Client: The target is Polymerase beta nucleotidyltransferase domain-containing protein, from Archaea.

Target sequence: MTYGREAAVLSLAVGCLKDVFGPRLLAVMLFGSRARGDHRPDSDYDLLMLLEDYEAGPVEDYFTAYRALRPFRDATLKDTTVAVVSLSDLKKHLSSALLLNALFEGIIIYDPKGVLARMKEKLLARLEELGIRRERADWGYTWRVPRTVKVPFSITIDVDERPQRLNRTLVC

Starting minibinder: MVKEQFERIRRDFRAFVKAFLRFDIGVNREDQKKKGRKFYRRIMKDFKELLKDITDENDREEAEDMERNFKVLYKSFMKMFR

In silico complex, binder last:
């Protein structure tokens, strides 16, 4: 079982990012093939990093995060993608194919305030309400959007509400 | 000068990220892929021009790290639109 080793290396990634971004780091999520479980042994790690706000800007923070993950890349010997997004940009772009795919398939590995978990929950409920579904295609996944649904769509997110501290499932 | 070329790459990169955030579900997949390839070609051209002009080893290491990082990010984004 790879759970213990995978959790250890993902904890390293979270630690590296926390050391640089501190309390502005709201959440970290694994997405892509490793989150779906259809990866090859040599597949990259795909990480989404949620910031309360950008430190130096989206591009600068992206490069900072990539550099901060050098120990993670050394430990795994794999390339790492780090998608860096502010809370504001995430809220504005919830119908984005990139962000929607990541949120839909992603496994939350760090979310101490429960912000990303609440957003994912609200997003999934909204997709069901709108009749929006992700479907398997030959090349990957596609989104079916009913003709009555206008894109971009919006959702109401209450980020001040926090759930009780949850049992760890992947991280730790 | 090299400083101006680094800033141009940051601006192009920012435009790339903003454009991908606006590629909403339900939009024509092939159109999105074409736009992504256009951004890739422009940014890679910017890196090629920058690397030609660099004489400082620290600047070269930074530029090469940025280019490698960008290629990884581009590959990851394009997987979602295969």
């Amino acid at each position: 079982m790879t759970y213990g080793r995978e959790a250890a290396v993902l904890s390293l990634a979270v630690g590296c990012l926390k050391d640089v971004f501190g309390p502005r780091l709201l959440a970290v999520m694994l997405f892509g093939s490793r989150a779906r479980g259809d990866h090859r042994p040599d597949s990259d790690y795909d990480l989404l990093m949620l910031l309360e706000d950008y430190e130096a800007g989206p591009v600068e923070d992206y490069f900072t995060a990539y550099r901060a993950l050098r120990p993670f890349r050394d430990a795994t010997l794999k390339d790492t993608t780090v998608a860096v997004v502010s809370l504001s940009d995430l809220k504005k772009h919830l119908s984005s194919a990139l962000l929607l795919n990541a949120l839909f398939e992603g496994i939350i590995i760090y979310d101490p305030k429960g912000v990303l978990a609440r957003m994912k929950e609200k997003l999934l409920a909204r997709l069901e309400e709108l009749g929006i579904r992700r479907e398997r295609a030959d090349w990957g996944y596609t989104w079916r959007v009913p003709r009555t649904v206008k894109v971009p769509f919006s959702i109401t997110i209450d980020v001040d509400e926090r759930p009780q501290r949850l049992n760890r499932t992947l991280v730790c | 000068m090299v400083k101006e070329q680094f800033e141009r790459i940051r601006r192009d990169f920012r435009a790339f990220v903003k454009a991908f955030l606006r590629f909403d579900i339900g939009v024509n997949r092939e159109d999105q892929k074409k736009k992504g390839r256009k951004f890739y070609r422009r940014i890679m051209k910017d890196f090629k021009e920058l690397l030609k002009d660099i004489t400082d080893e620290n600047d070269r290491e930074e530029a090469e790290d940025m280019e490698r990082n960008f290629k990884v990010l581009y590959k990851s984004f394009m997987k979602m639109f295969r």

Consultant: All structures and changes in binding here are computed, not measured.

Client: The first step is D24E+I25M. Both binder loop residues hydrogen-bond to target S95, and I25 nestles among target A97, L100, W143, V145 and F153. What happens to binding?

Consultant: It is predicted to become far weaker. No reliable pose emerges. The loop may need a precise fit, but neither edit can be blamed alone.

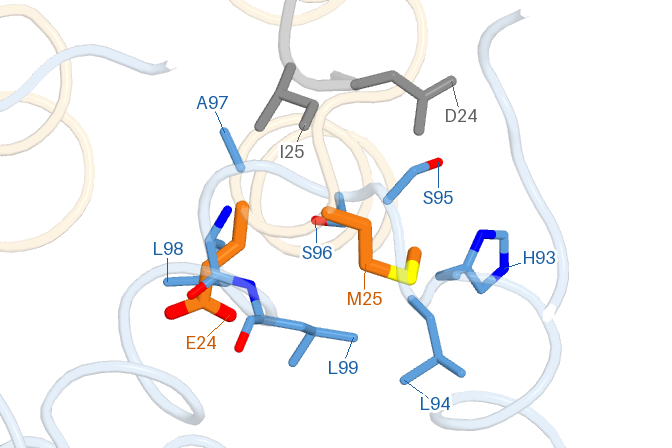
D24E+I25M laid onto the earlier pose near target S95 and A97, with old side chains gray, new ones orange and target residues blue. Throughout, dashed lines are the polar contacts of just the one model drawn; the discussion ignores those that don't recur across predictions.

Client: Binder K35 has no steady contact, while R82 touches target W139 and hydrogen-bonds to its backbone. Is the target held less tightly after K35E+R82Q?

Consultant: No, about equally tightly in the prediction, so the starting design remains the current lead. Q82 only grazes target W139 and Y141, suggesting the hydrogen bond is dispensable.

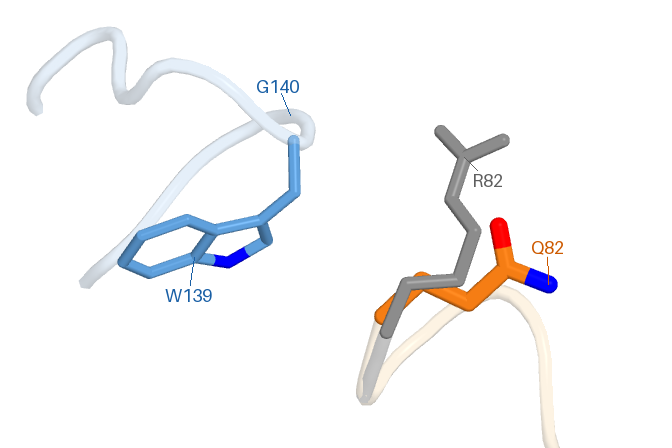
R82Q beside target W139 and G140.

Client: Binder I25 occupies its hydrophobic cluster, F70 brushes target Y62, and F77 meets target L98. Does I25V+F70Y+F77E improve binding?

Consultant: No, predicted binding is far worse, with no dependable pose. Shortening I25 or putting a charge beside target L98 could each be costly.

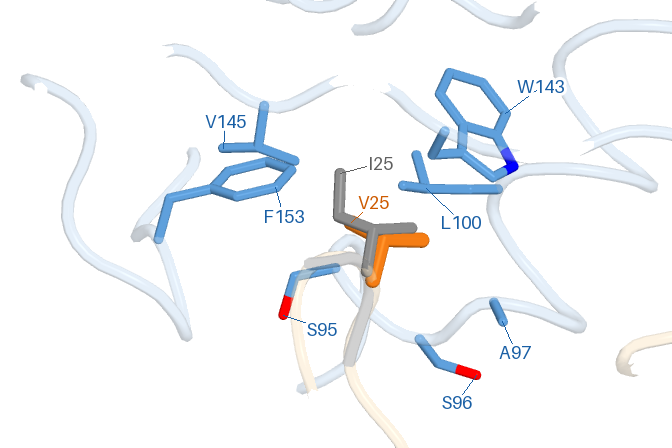
I25V among target A97, L100, W143, V145 and F153.

Client: Binder loop residue R22 rests against target H93. Does the R22F variant bind more tightly than the current lead?

Consultant: Yes, it is predicted to, and it takes over. F22 keeps target H93 and adds V85, D89 and L99. The ring probably covers this partly hydrophobic patch better than a flexible, charged chain.

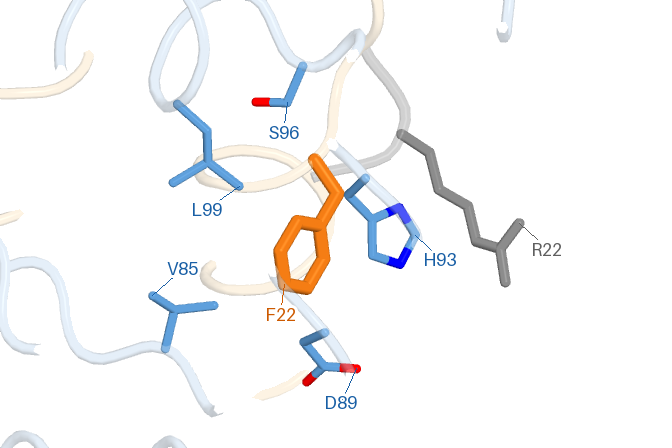
R22F with target V85, D89, H93 and L99.

Client: F13, in the binder's first helix, touches target V59, Y62 and F63. Does F13M hurt binding?

Consultant: No, it is predicted to help, and it is kept. M13 retains target V59 and F63 but leaves Y62, and the binder's third helix loses some contacts. Flexible methionine may fit more easily, but the contacts don't explain the gain.

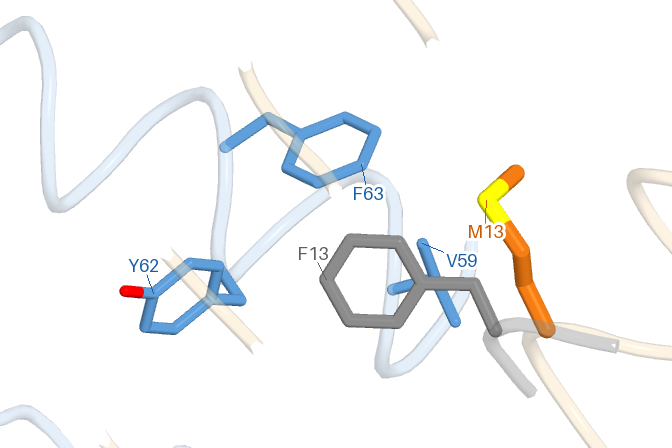
F13M beside target V59, Y62 and F63.

Client: Binder F22 now touches target V85, D89, H93 and L99. What does F22M do to binding?

Consultant: Predicted binding weakens, so F22 stays. M22 reaches only target H93, as arginine did. This patch seems to want a broad ring, beyond mere hydrophobicity.

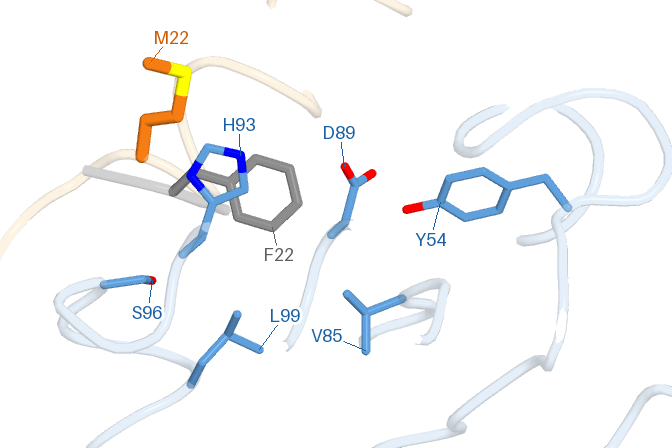
F22M near target V85, D89, H93 and L99.

Client: Binder F20, in the first helix, has no steady contact, and N69, in the third, touches target F63. Does F20W+N69A loosen the hold?

Consultant: No, the modelled hold tightens, and both edits carry forward. W20 reaches target T81, A83 and L98. A69 sits against target Y62, F63 and Y66, with a backbone hydrogen bond to Y62. The larger ring may fill a gap while alanine lets the helix settle closer, though their contributions can't be separated.

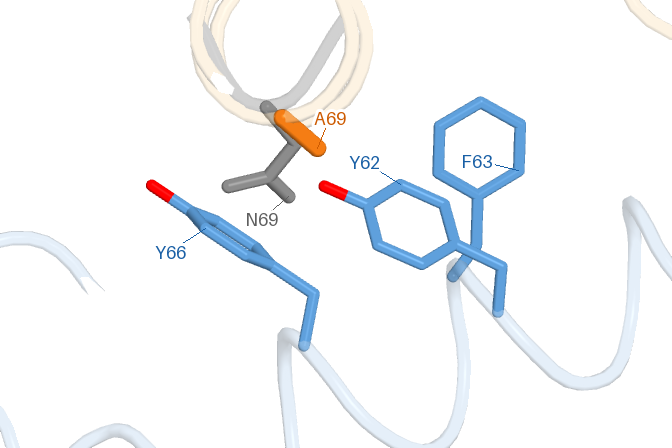
N69A by target Y62, F63 and Y66, with the old binder laid onto the new pose.

Client: S76, in the binder's third helix, lies against target T81. Does S76Y make it bind better?

Consultant: No, it is predicted to bind worse, so S76 stays. Y76 hydrogen-bonds to target D44 and touches T80 and T81, but binder W20 loses T81. The bulky ring may crowd a useful neighbor.

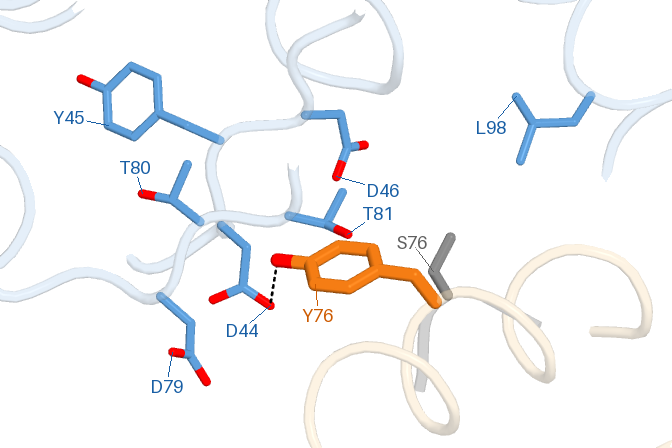
S76Y near target D44, T80 and T81.

Client: Binder F23 touches target A97 and shares a backbone hydrogen bond with it, while R82 skims target W139. Is F23L+R82L tighter than the current lead?

Consultant: No, about as tight by prediction, and it is set aside. L23 keeps the backbone bond, which plausibly needs no ring, and L82 grazes target W139 and G140. Binder W20 loses its contacts while L21 gains target L98 and L99, perhaps compensating.

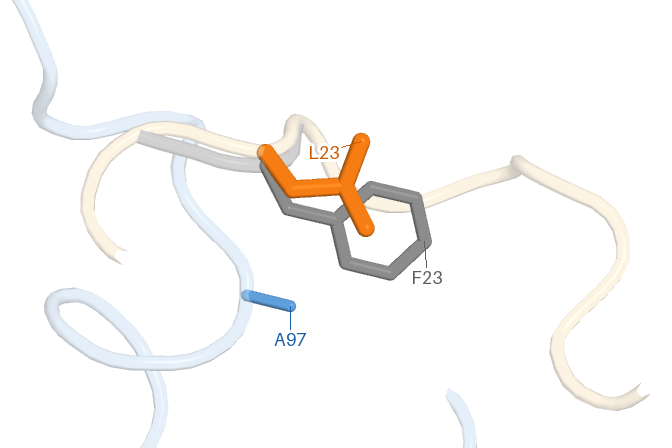
F23L beside target A97.

Client: In the binder's first helix, R14 touches target V59 and forms a salt bridge with E60. Binder L51 has no steady contact. Does R14Y+L51F hurt?

Consultant: No, computed binding is essentially unchanged, and the current lead stands. Y14 meets target P58 and V59, while F51 stays unengaged. Binder R10 now pairs with target E60, possibly replacing the lost bridge.

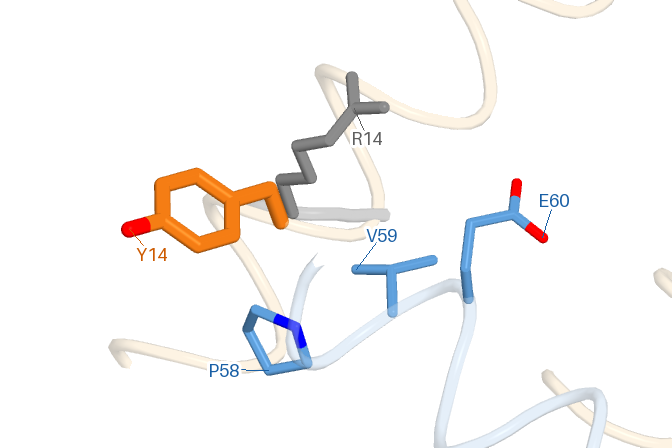
R14Y with target P58, V59 and E60.

Client: Binder Q5 and F39 lack steady contacts, and D65, in the third helix, brushes target Y66. What follows from Q5N+F39Y+D65E?

Consultant: Predicted binding becomes stronger, making this the current lead. E65 lies against target Y66 and R67 and forms a salt bridge with R67, while N5 and Y39 remain unengaged. Glutamate's longer reach is a plausible cause, though no variant isolates it.

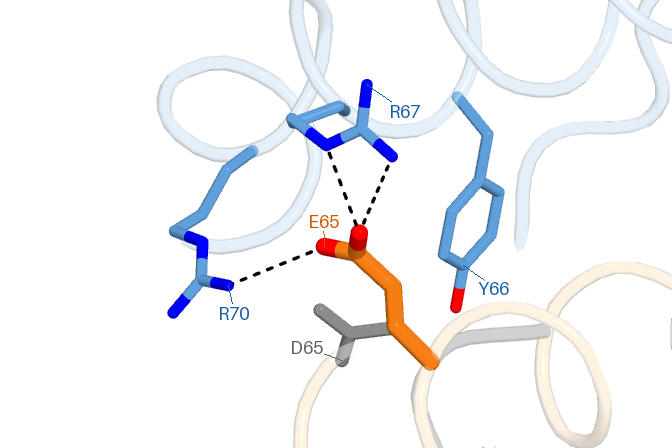
D65E near target Y66, R67 and R70.

Client: Binder R14 still engages target V59 and E60, and binder A19 has no steady partner. Is the target bound less tightly after R14K+A19L?

Consultant: No, predicted affinity is about equal, and neither edit is kept. K14 loses the bridge and only skims target V59, while L19 finds no partner. That bridge appears nonessential.

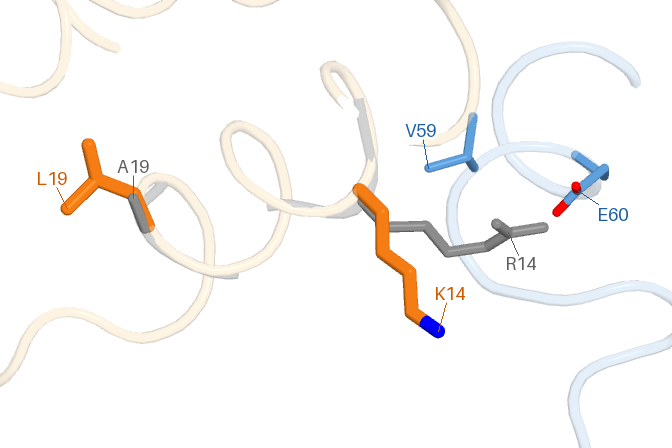
R14K+A19L with target V59 and E60.

Client: The binder's terminal R82 just grazes target W139. Does R82Q alone improve binding?

Consultant: No, expected binding stays about the same, so R82 remains. Q82 rests more fully on target W139, apparently to little effect.

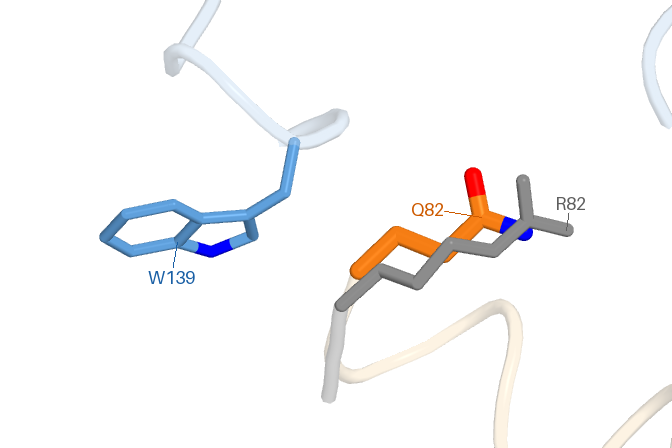
R82Q beside target W139.

Client: V17, in the binder's first helix, touches target V59. Does V17L bind more tightly than the current lead?

Consultant: No, about as tightly in the model, so V17 stays. L17 adds target P58, while binder D24 loses its hydrogen bond to target S95. Gains and losses may cancel.

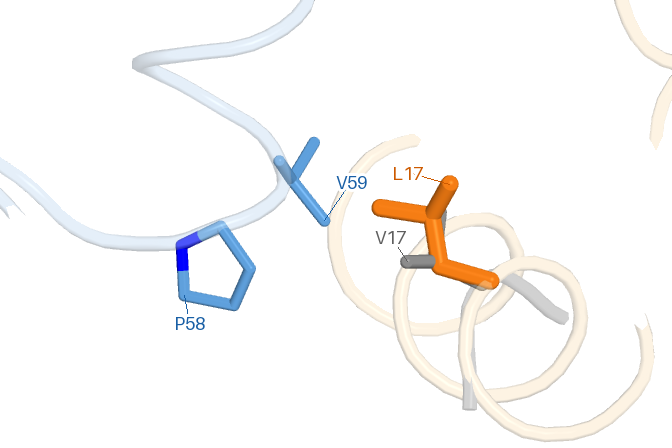
V17L against target P58 and V59.

Client: Binder D24 hydrogen-bonds to target S95, R68 brushes target Y66, and R82 skims target W139. Does D24L+R68G+R82L hurt?

Consultant: Yes, it hurts predicted binding and is dropped. L24 touches target S95 and P152 without the hydrogen bond, and binder I25 loses target V145. G68 and L82 remain marginal. A disturbed loop or a helix loosened by glycine could be responsible.

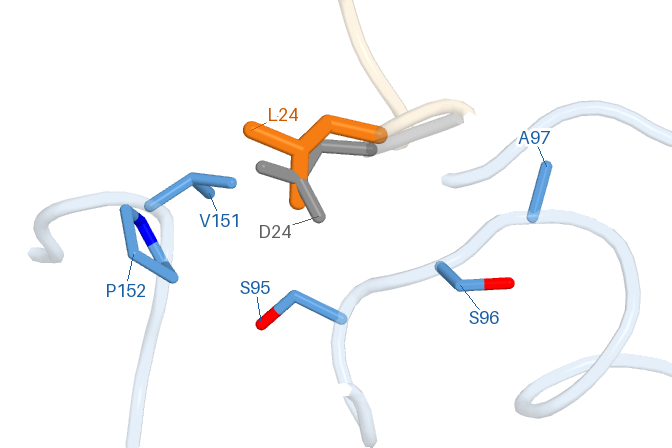
D24L near target S95, V151 and P152.

Client: With binder R82 still only grazing target W139, what effect does R82I have?

Consultant: Essentially none on predicted binding, so the current lead stands. I82 also just skims W139, suggesting this end contributes little.

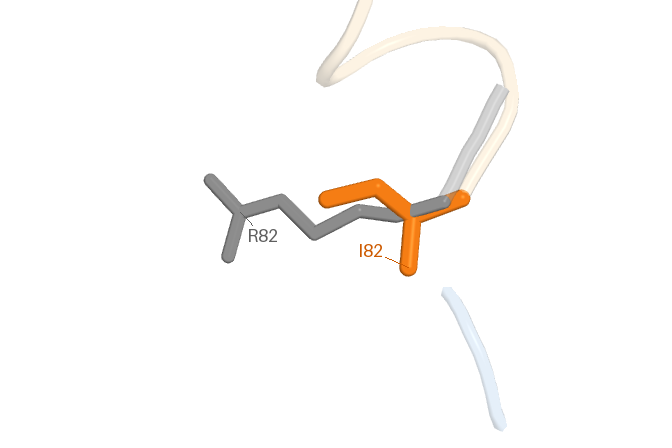
R82I, with no target residue close enough to draw.

Client: Binder A69 sits against target Y62, F63 and Y66, with a backbone hydrogen bond to Y62. Is the target held less tightly after A69L?

Consultant: Yes, less tightly by prediction, so A69 stays. L69 keeps target F63 and Y66 but loses Y62, and binder E65 sits less snugly against target Y66 and R67. Leucine probably props the helix away.

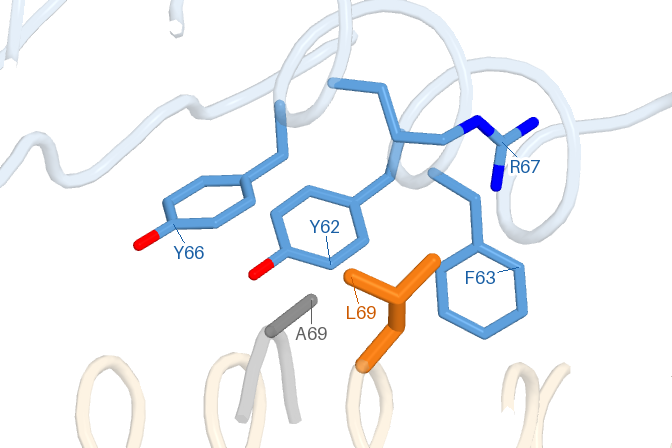
A69L among target Y62, F63, Y66 and R67.

Client: Which design is best overall?

Consultant: The one carrying Q5N+F13M+F20W+R22F+F39Y+D65E+N69A. It is predicted to bind far better than the start, with a confidently modelled interface.

Final sequence: MVKENFERIRRDMRAFVKAWLFFDIGVNREDQKKKGRKYYRRIMKDFKELLKDITDENDREEAEEMERAFKVLYKSFMKMFR

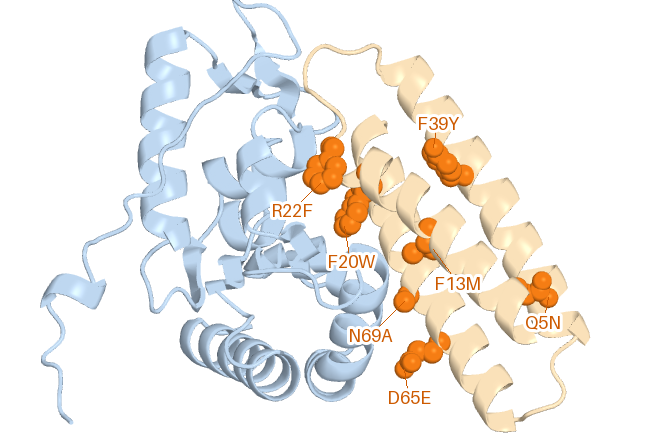
The final complex, with the target pale blue, the binder pale orange and side chains that differ from the start as orange spheres.

Client: What does this target want from a binder?

Consultant: In the binder's loop, the predictions favor an aromatic ring at 22 against target H93 and L99, with backbone hydrogen bonds from 23 and 25 to target A97 and S95. They also favor leaving D24 and the hydrophobic I25 and F77 alone, although those change only alongside other edits.

Along the helices, they favor methionine over phenylalanine at 13, beside target V59 and F63, and small side chains at 69 and 76. Tryptophan at 20, reaching target T81, A83 and L98, and glutamate at 65, pairing with target R67, both belong to favored combinations. Binder positions 14, 17 and 82 tolerate the substitutions tried, without predicted gain.

The predictions argue against losing the ring at 22, adding bulk at 69 or 76 and, less certainly, reshaping 24 and 25 or putting a charge at 77.